Researcher: A phenylalanine among leucines and charged side chains marks this site on a histidine kinase-like ATPase domain protein from Geobacillus.

The target sequence is: MKPAAMIRTMAIMKTADILKAMDITDELAKRMGFLPRDCLFLRLATEEACTNAYEYCQKTRKLPFRIFWKIEARQLMIIVKQRGGCFSVAQTDVVNTGPRGRGLQLIAHIVDDVYVKRAGNNVLLCMCKCKKKD

The starting minibinder, 88 residues long, is: SSKPKLSPRIVAKLIARAERFMEAVLDPEAGLTIRERTSESGAVDGYYLFIAEKGSDEAVEQLRALVEKHGPNSPTGRAVLRALEAVQ

Backbone model:
């Protein structure tokens, strides 16, 4: 049986919390041995995902929302969970005219996999980055 | 490595975000701690590196224009130059 995956979480209530989340992503990615450029890009993906959730949750009075980090030997998963709404992910570089599609194109350039799940009244944006094999 | 380049709209969004973070870093009245300033400075570097790596030749020219606008020794100029040098 493999060791338990480590899960870390925090609530995002204000924009300063987004900065803390970006620092946590950077810290975890560094400890996992991601390349420095990937650590910087994962910070960017975290900021983008959290900003999109923050704008929705603030507008709809559904703050706070939560972010989760799921840490495995070769994979970092970052999950942004919000009540209601939706995340859109463009599969191509063609501009998506939908309100949320353009915001997630950036994330798709950074991570290996990005997808959306629903869990009751919650919407989860899941981002996965695997460490490159040495 | 043959992925399409970032669109001009995305590049403009990233530049605007990087400039917003830099303004906060440089504003003594923003109330940021040293740790928060370091975090925002790292975000600025990430934005410019991403543009330099994934942007078109036009995007790179926009970055060079930022260096000219702010000066190569300004905080913004140094951040952009670090990004441009990293992709060469």
């Amino acid at each position: 049986m493999k060791p338990a995956a480590m899960i870390r979480t925090m609530a995002i209530m204000k924009t300063a919390d987004i900065l803390k989340a970006m620092d946590i992503t950077d810290e975890l990615a560094k400890r996992m041995g991601f390349l420095p450029r990937d650590c910087l890009f994962l910070r960017l993906a975290t900021e983008e995902a959290c900003t999109n959730a923050y704008e929705y949750c603030q507008k709809t009075r559904k703050l706070p929302f939560r972010i989760f980090w799921k840490i495995e030997a070769r994979q970092l998963m970052i999950i942004v969970k919000q009540r209601g709404g939706c995340f859109s992910v463009a599969q191509t570089d063609v501009v998506n005219t939908g309100p949320r599609g353009r915001g997630l194109q950036l994330i798709a350039h950074i991570v290996d996999d990005v997808y959306v799940k629903r869990a009751g009244n919650n919407v989860l944006l899941c981002m996965c980055k695997c460490k490159k094999k040495d | 490595s043959s992925k399409p380049k970032l669109s001009p709209r995305i590049v403009a969004k990233l530049i605007a975000r990087a400039e917003r973070f830099m303004e906060a870093v440089l504003d003594p009245e923003a109330g940021l701690t040293i740790r928060e300033r370091t975090s925002e400075s790292g975000a600025v570097d990430g934005y410019y590196l991403f543009i330099a790596e994934k942007g078109s030749d036009e995007a790179v020219e926009q970055l060079r224009a930022l260096v000219e606008k702010h000066g190569p020794n300004s905080p913004t100029g140094r951040a952009v130059l670090r990004a441009l040098e990293a992709v060469q």

How are its variants judged?

Modeller: Every structure and outcome comes from prediction, with no assay behind it. Each design is built on, and compared with, the best so far, called the template.

Researcher: What does Leu6His do in the binder's opening loop?

Modeller: Computed binding goes down. Leu6 rests against target His109, whereas the histidine variant has no reliable pose. A nonpolar side chain probably suits that ring better.

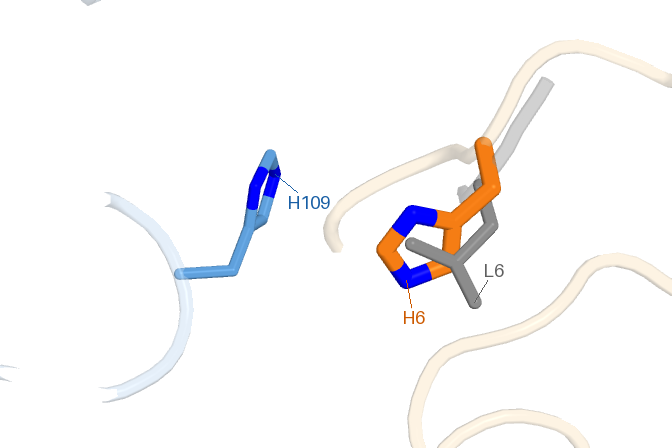
Leu6His beside target His109, with the old side chain gray, the new one orange and target residues blue. Each close-up shows one of several predicted models, with close polar atoms joined by dashes; only those that persist from model to model count as bonds in the text.

Researcher: And Arg17Asn, in helix 1?

Modeller: It scores below the template. Arg17 forms salt bridges with target Glu47 and Glu48. Asparagine is shorter and neutral, which may explain why the binder's placement becomes uncertain.

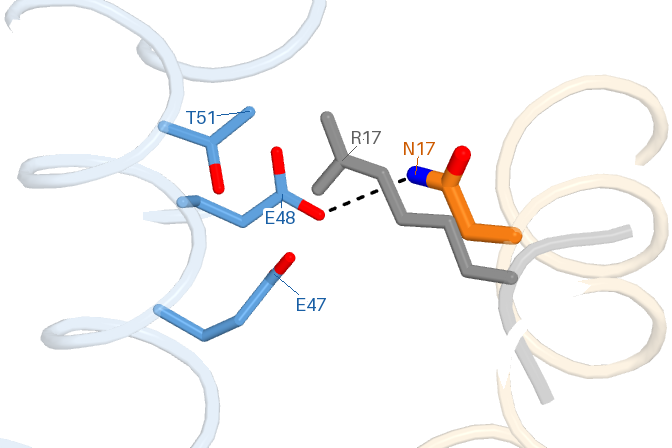
Arg17Asn with target Glu47, Glu48 and Thr51.

Researcher: What about Gly42Lys, in helix 2?

Modeller: That brings a large predicted gain and becomes the template. Glycine only grazes target Leu40 and Arg43. Lysine lies along Arg43 and forms a salt bridge with target Asp26, apparently outweighing the like charge of target Lys30 and a lost contact between binder Phe21 and target Glu47.

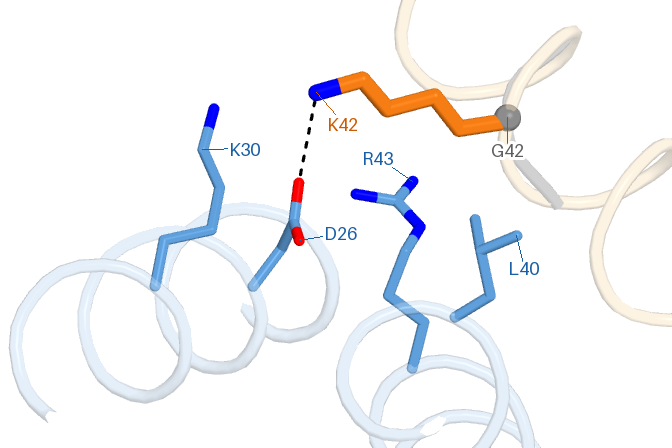
Gly42Lys with target Asp26, Lys30, Leu40 and Arg43.

Researcher: How do Arg9Ile in helix 1 and Gly46Ile in helix 2 fare together?

Modeller: They are expected to reduce affinity. Ile9 meets target Arg102 without arginine's like charge, and Ile46 presses against target Leu40 and Leu44. However, binder Arg17 loses its bridge to target Glu47, and binder Ser39 its hydrogen bonds to target Asp23 and Arg43. Added packing may cost polar contacts, though neither swap is isolated.

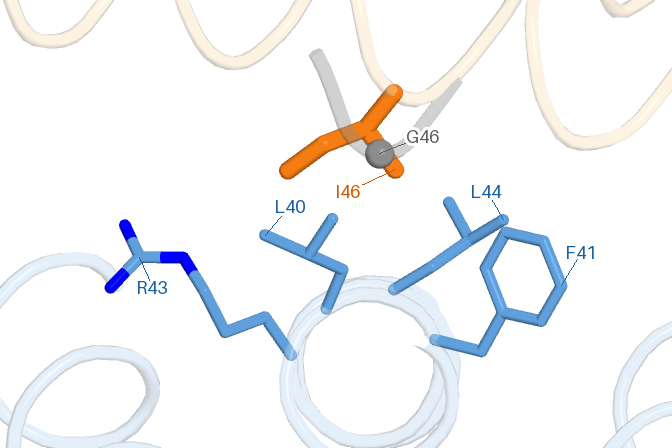
Gly46Ile with target Leu40, Phe41, Arg43 and Leu44.

Researcher: What happens with Phe21Glu, in helix 1?

Modeller: Computed binding goes down sharply. Phe21 touches target Leu19, while the variant finds no dependable pose. Repulsion from nearby target Glu47 is a plausible cause.

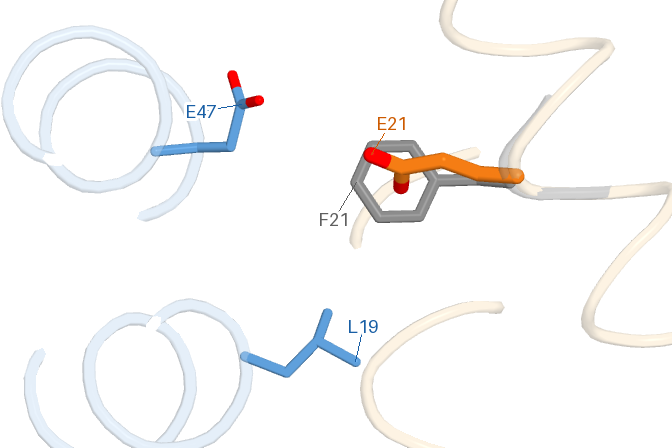
Phe21Glu laid onto the earlier design's pose, with target Leu19 and Glu47.

Researcher: And Phe50His, in helix 2?

Modeller: It gives a predicted loss. Phe50 nestles among target Phe41, Leu44, Leu106, His109 and Ile110. Histidine keeps Phe41 and hydrogen-bonds to target Arg37, but the binder shifts and its Leu14 leaves target Leu106. A polar ring seems poorly matched to this largely hydrophobic patch.

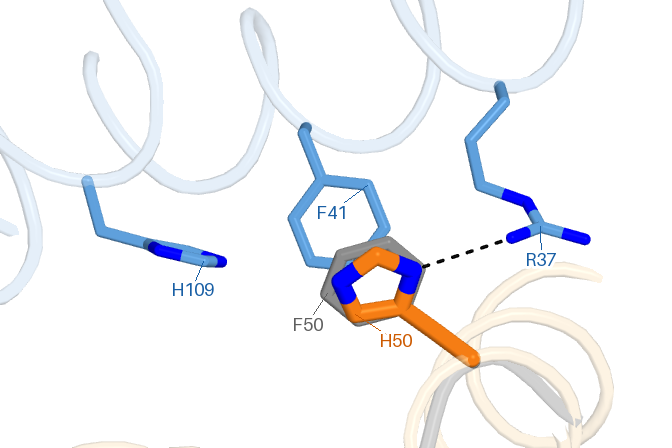
Phe50His with target Arg37, Phe41 and His109, the old binder laid onto the new pose.

Researcher: What about Asp45Ala with Phe50Glu, both in helix 2?

Modeller: This design scores far below the template and cannot be placed reliably. Asp45 only brushes target Leu40, so a charge in Phe50's hydrophobic surroundings is the likelier problem, although the pair leaves that unproven.

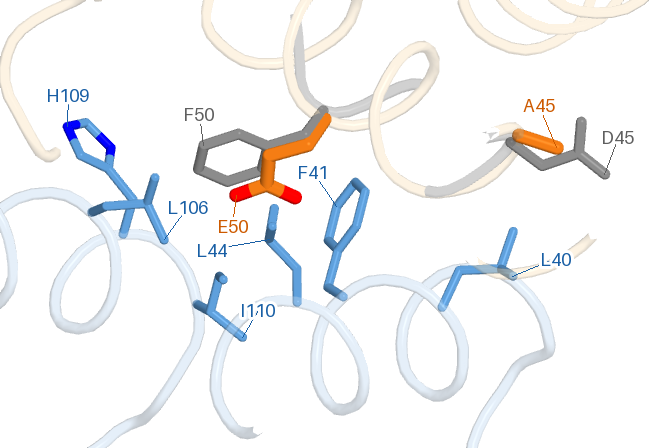
Phe50Glu and Asp45Ala laid onto the earlier design's pose, with target Leu40, Phe41, Leu44, Leu106, His109 and Ile110.

Researcher: And Arg9Lys with Phe50Trp?

Modeller: The predicted loss is large, and no trustworthy pose emerges. Lysine retains the positive charge that sits near target Arg102, and tryptophan may be too bulky for the space Phe50 fills. Their effects cannot be separated.

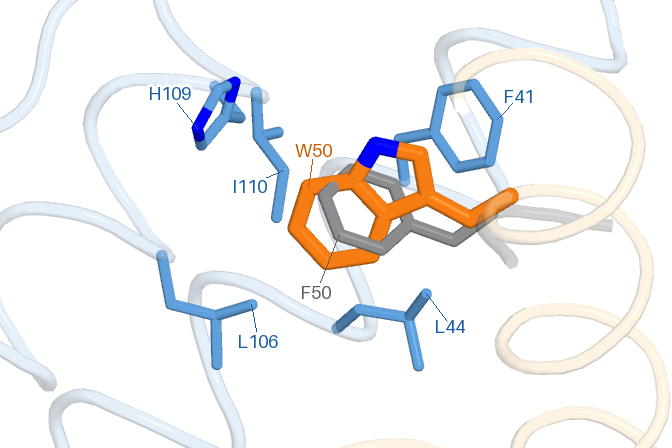
Phe50Trp with target Phe41, Leu44, Leu106, His109 and Ile110.

Researcher: How does Arg9Glu do alongside Val60Ile, in helix 3?

Modeller: Computed binding is about unchanged, so the template stays. Glu9 removes the like charge beside target Arg102 but hardly reaches that residue. Neither side chain at binder position 60 makes lasting contact with the target.

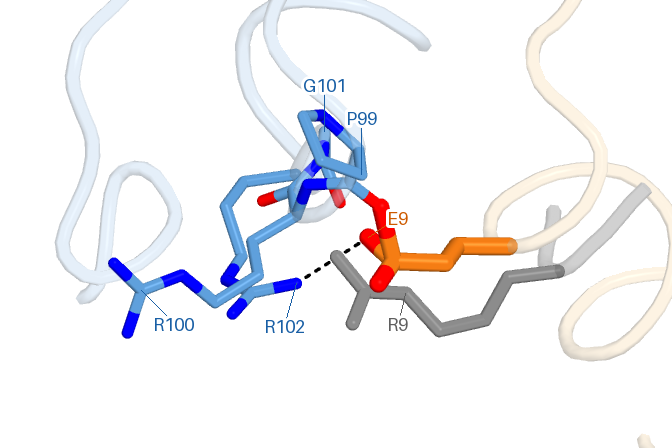
Arg9Glu with target Pro99, Arg100, Gly101 and Arg102.

Researcher: And Leu84Ile, in helix 4?

Modeller: It scores level with the template and is not kept. The side chains are chemically similar, and neither consistently touches the target.

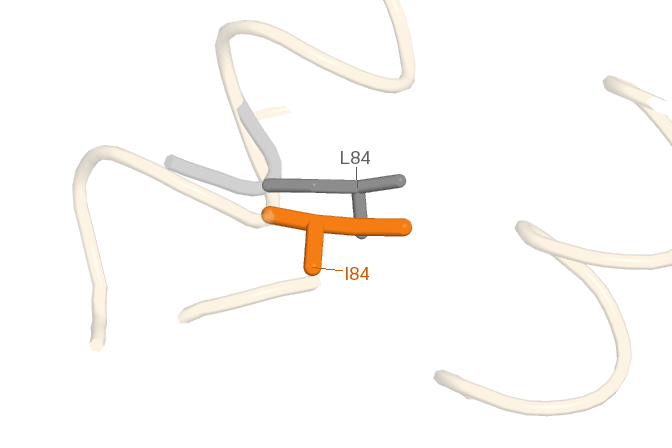
Leu84Ile, with no target residue close enough to draw.

Researcher: What comes of Phe21Asp with Ser39Phe, in helices 1 and 2?

Modeller: Computed binding goes down. Asp21 gives up the contact with target Leu19. Phe39 merely skims target Leu40, where serine hydrogen-bonds to target Asp23 and Arg43. The binder also moves, breaking the bridge from its Lys42 to target Asp26. Either swap could be responsible.

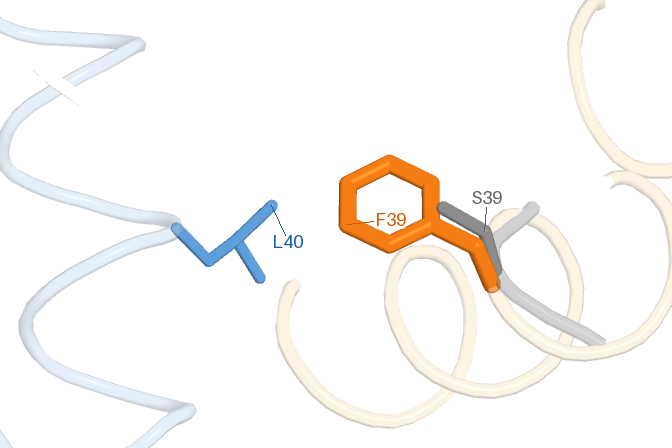
Ser39Phe with target Leu40, the old binder laid onto the new pose.

Researcher: What about Arg9Glu with Lys42Arg?

Modeller: The pair is expected to enhance affinity, and both swaps enter the template. Arg42 keeps the bridge to target Asp26 and the packing against Arg43, and adds packing against target Asp26 and Leu40, despite positive charges nearby. Glu9 has no stable contact. Since the earlier design containing Arg9Glu scores level, arginine's broader contact is the likelier explanation, though it is not isolated.

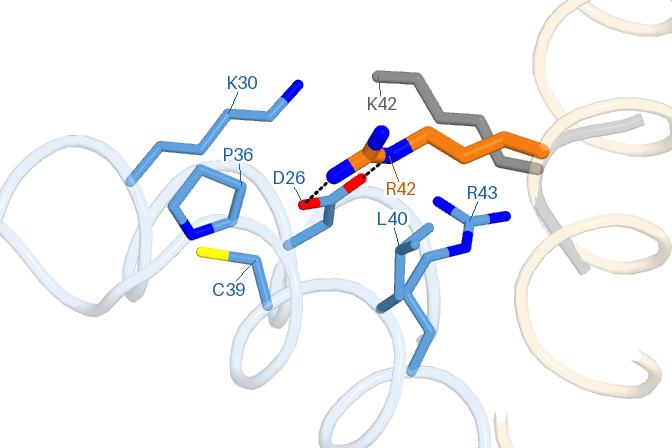
Lys42Arg with target Asp26, Lys30, Leu40 and Arg43.

Researcher: And Ser7Gln, in the opening loop, with Arg42Tyr?

Modeller: That gives a large predicted loss. Binder position 7 just grazes target Gln105 either way. Tyr42 still lies against target Asp26, Leu40 and Arg43 but cannot form the salt bridge. This suggests that charge matters beyond packing, though Gln7 may contribute.

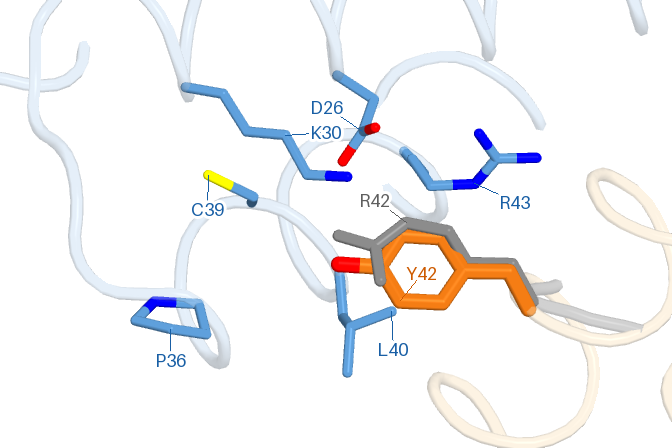
Arg42Tyr with target Asp26, Lys30, Leu40 and Arg43.

Researcher: How does Arg17Asp fare with Glu36Lys, in helix 2?

Modeller: The design scores far below the template, with its pose unresolved. Binder Glu36 has no regular target partner, whereas Arg17 pairs with target Glu47 and Glu48. Those acids would probably repel aspartate, but Lys36 cannot be ruled out as a cause.

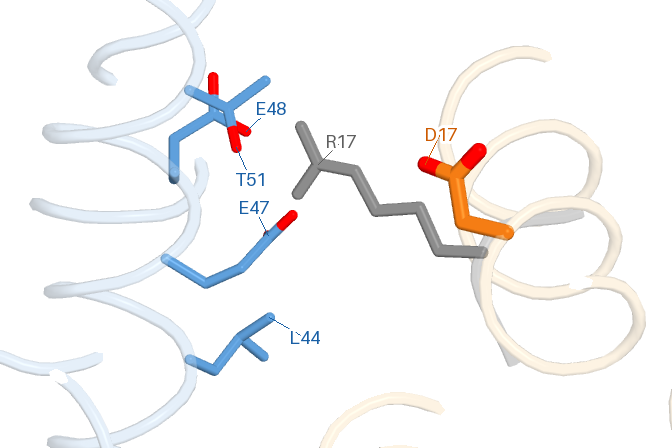
Arg17Asp laid onto the earlier design's pose, with target Leu44, Glu47, Glu48 and Thr51.

Researcher: And Leu6Trp with Phe50Met?

Modeller: Computed binding goes down steeply, and no convincing pose remains. Both original residues touch target His109. Tryptophan may crowd it, while flexible methionine may fill the hydrophobic patch less well than a flat ring. Each swap's share is unknown.

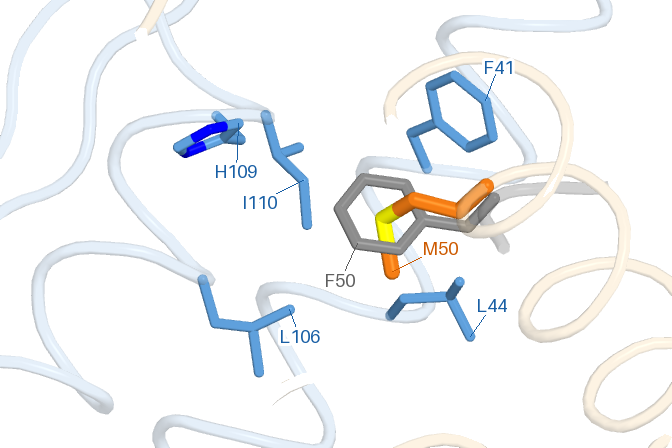
Phe50Met with target Phe41, Leu44, Leu106, His109 and Ile110.

Researcher: What does Phe50Leu do alone?

Modeller: It is expected to reduce affinity. Leucine retains target Phe41, Leu44 and Ile110 but no longer reaches Leu106 or His109. A new salt bridge from binder Arg35 to target Asp23 apparently does not compensate. Shape seems to matter as well as hydrophobicity.

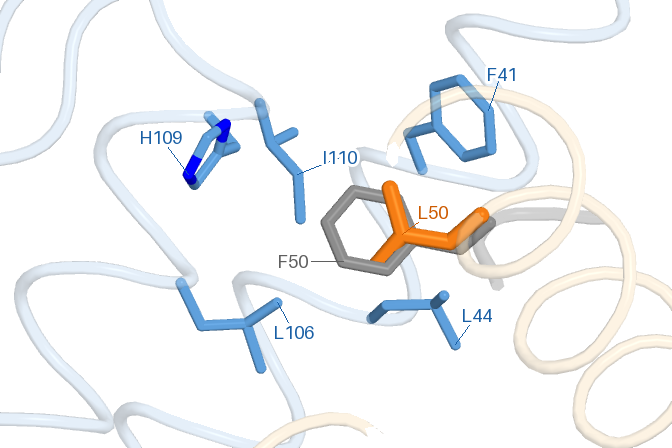
Phe50Leu with target Phe41, Leu44, Leu106, His109 and Ile110.

Researcher: And Phe21His?

Modeller: Computed binding goes up sharply, making this the template. Phe21 by now scarcely meets target Leu19. Histidine sits against target Glu47 and hydrogen-bonds to it. Binder Tyr47 also gains packing there, while binder Arg17 loses its bridge to Glu47. A ring that can donate a hydrogen bond plausibly suits this acid better than phenylalanine or another acid does.

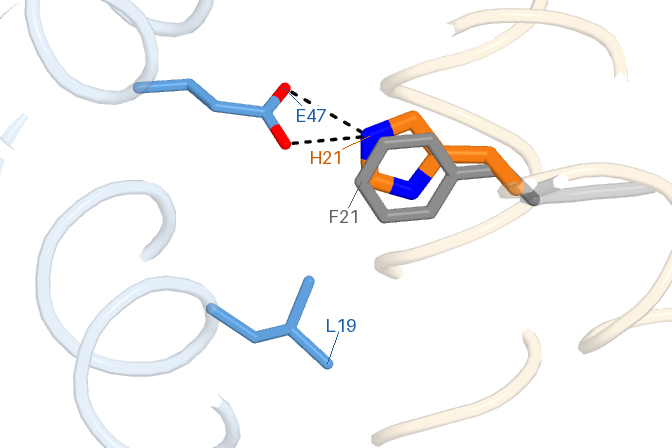
Phe21His with target Leu19 and Glu47.

Researcher: Which design ranks highest overall?

Modeller: The one carrying Arg9Glu, Phe21His and Gly42Arg relative to the start. It scores far above the starting design, with a confidently predicted interface.

Its sequence is: SSKPKLSPEIVAKLIARAERHMEAVLDPEAGLTIRERTSESRAVDGYYLFIAEKGSDEAVEQLRALVEKHGPNSPTGRAVLRALEAVQ

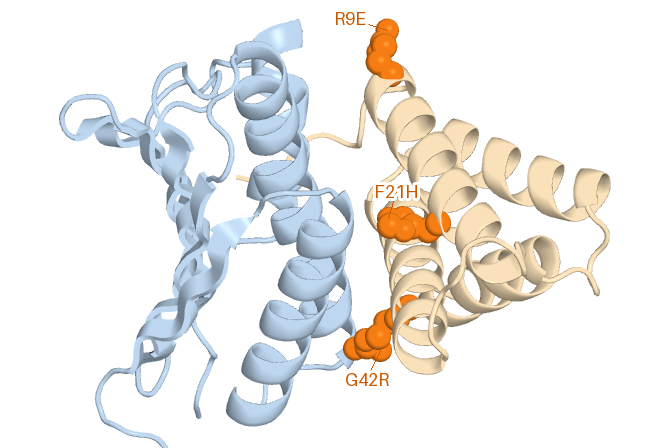
The whole final complex, with the target pale blue, the binder pale orange and side chains that differ from the start as orange spheres.

Researcher: What does this target want from a binder?

Modeller: The predictions favor phenylalanine at binder position 50, spanning the hydrophobic patch around target Phe41, and leucine at 6 against target His109. They favor a long positive side chain at 42, probably arginine, for target Asp26, along with arginine at 17 for target Glu48 and histidine at 21 for target Glu47. Binder Ser39 supplies hydrogen bonds that seem worth keeping, while Glu9 shows no clear benefit of its own.

They argue against acids at binder positions 17 and 21, losing the charge at 42, and smaller, larger or polar replacements at 50. Added bulk at 39 or 46 also looks risky, though that inference rests only on paired swaps.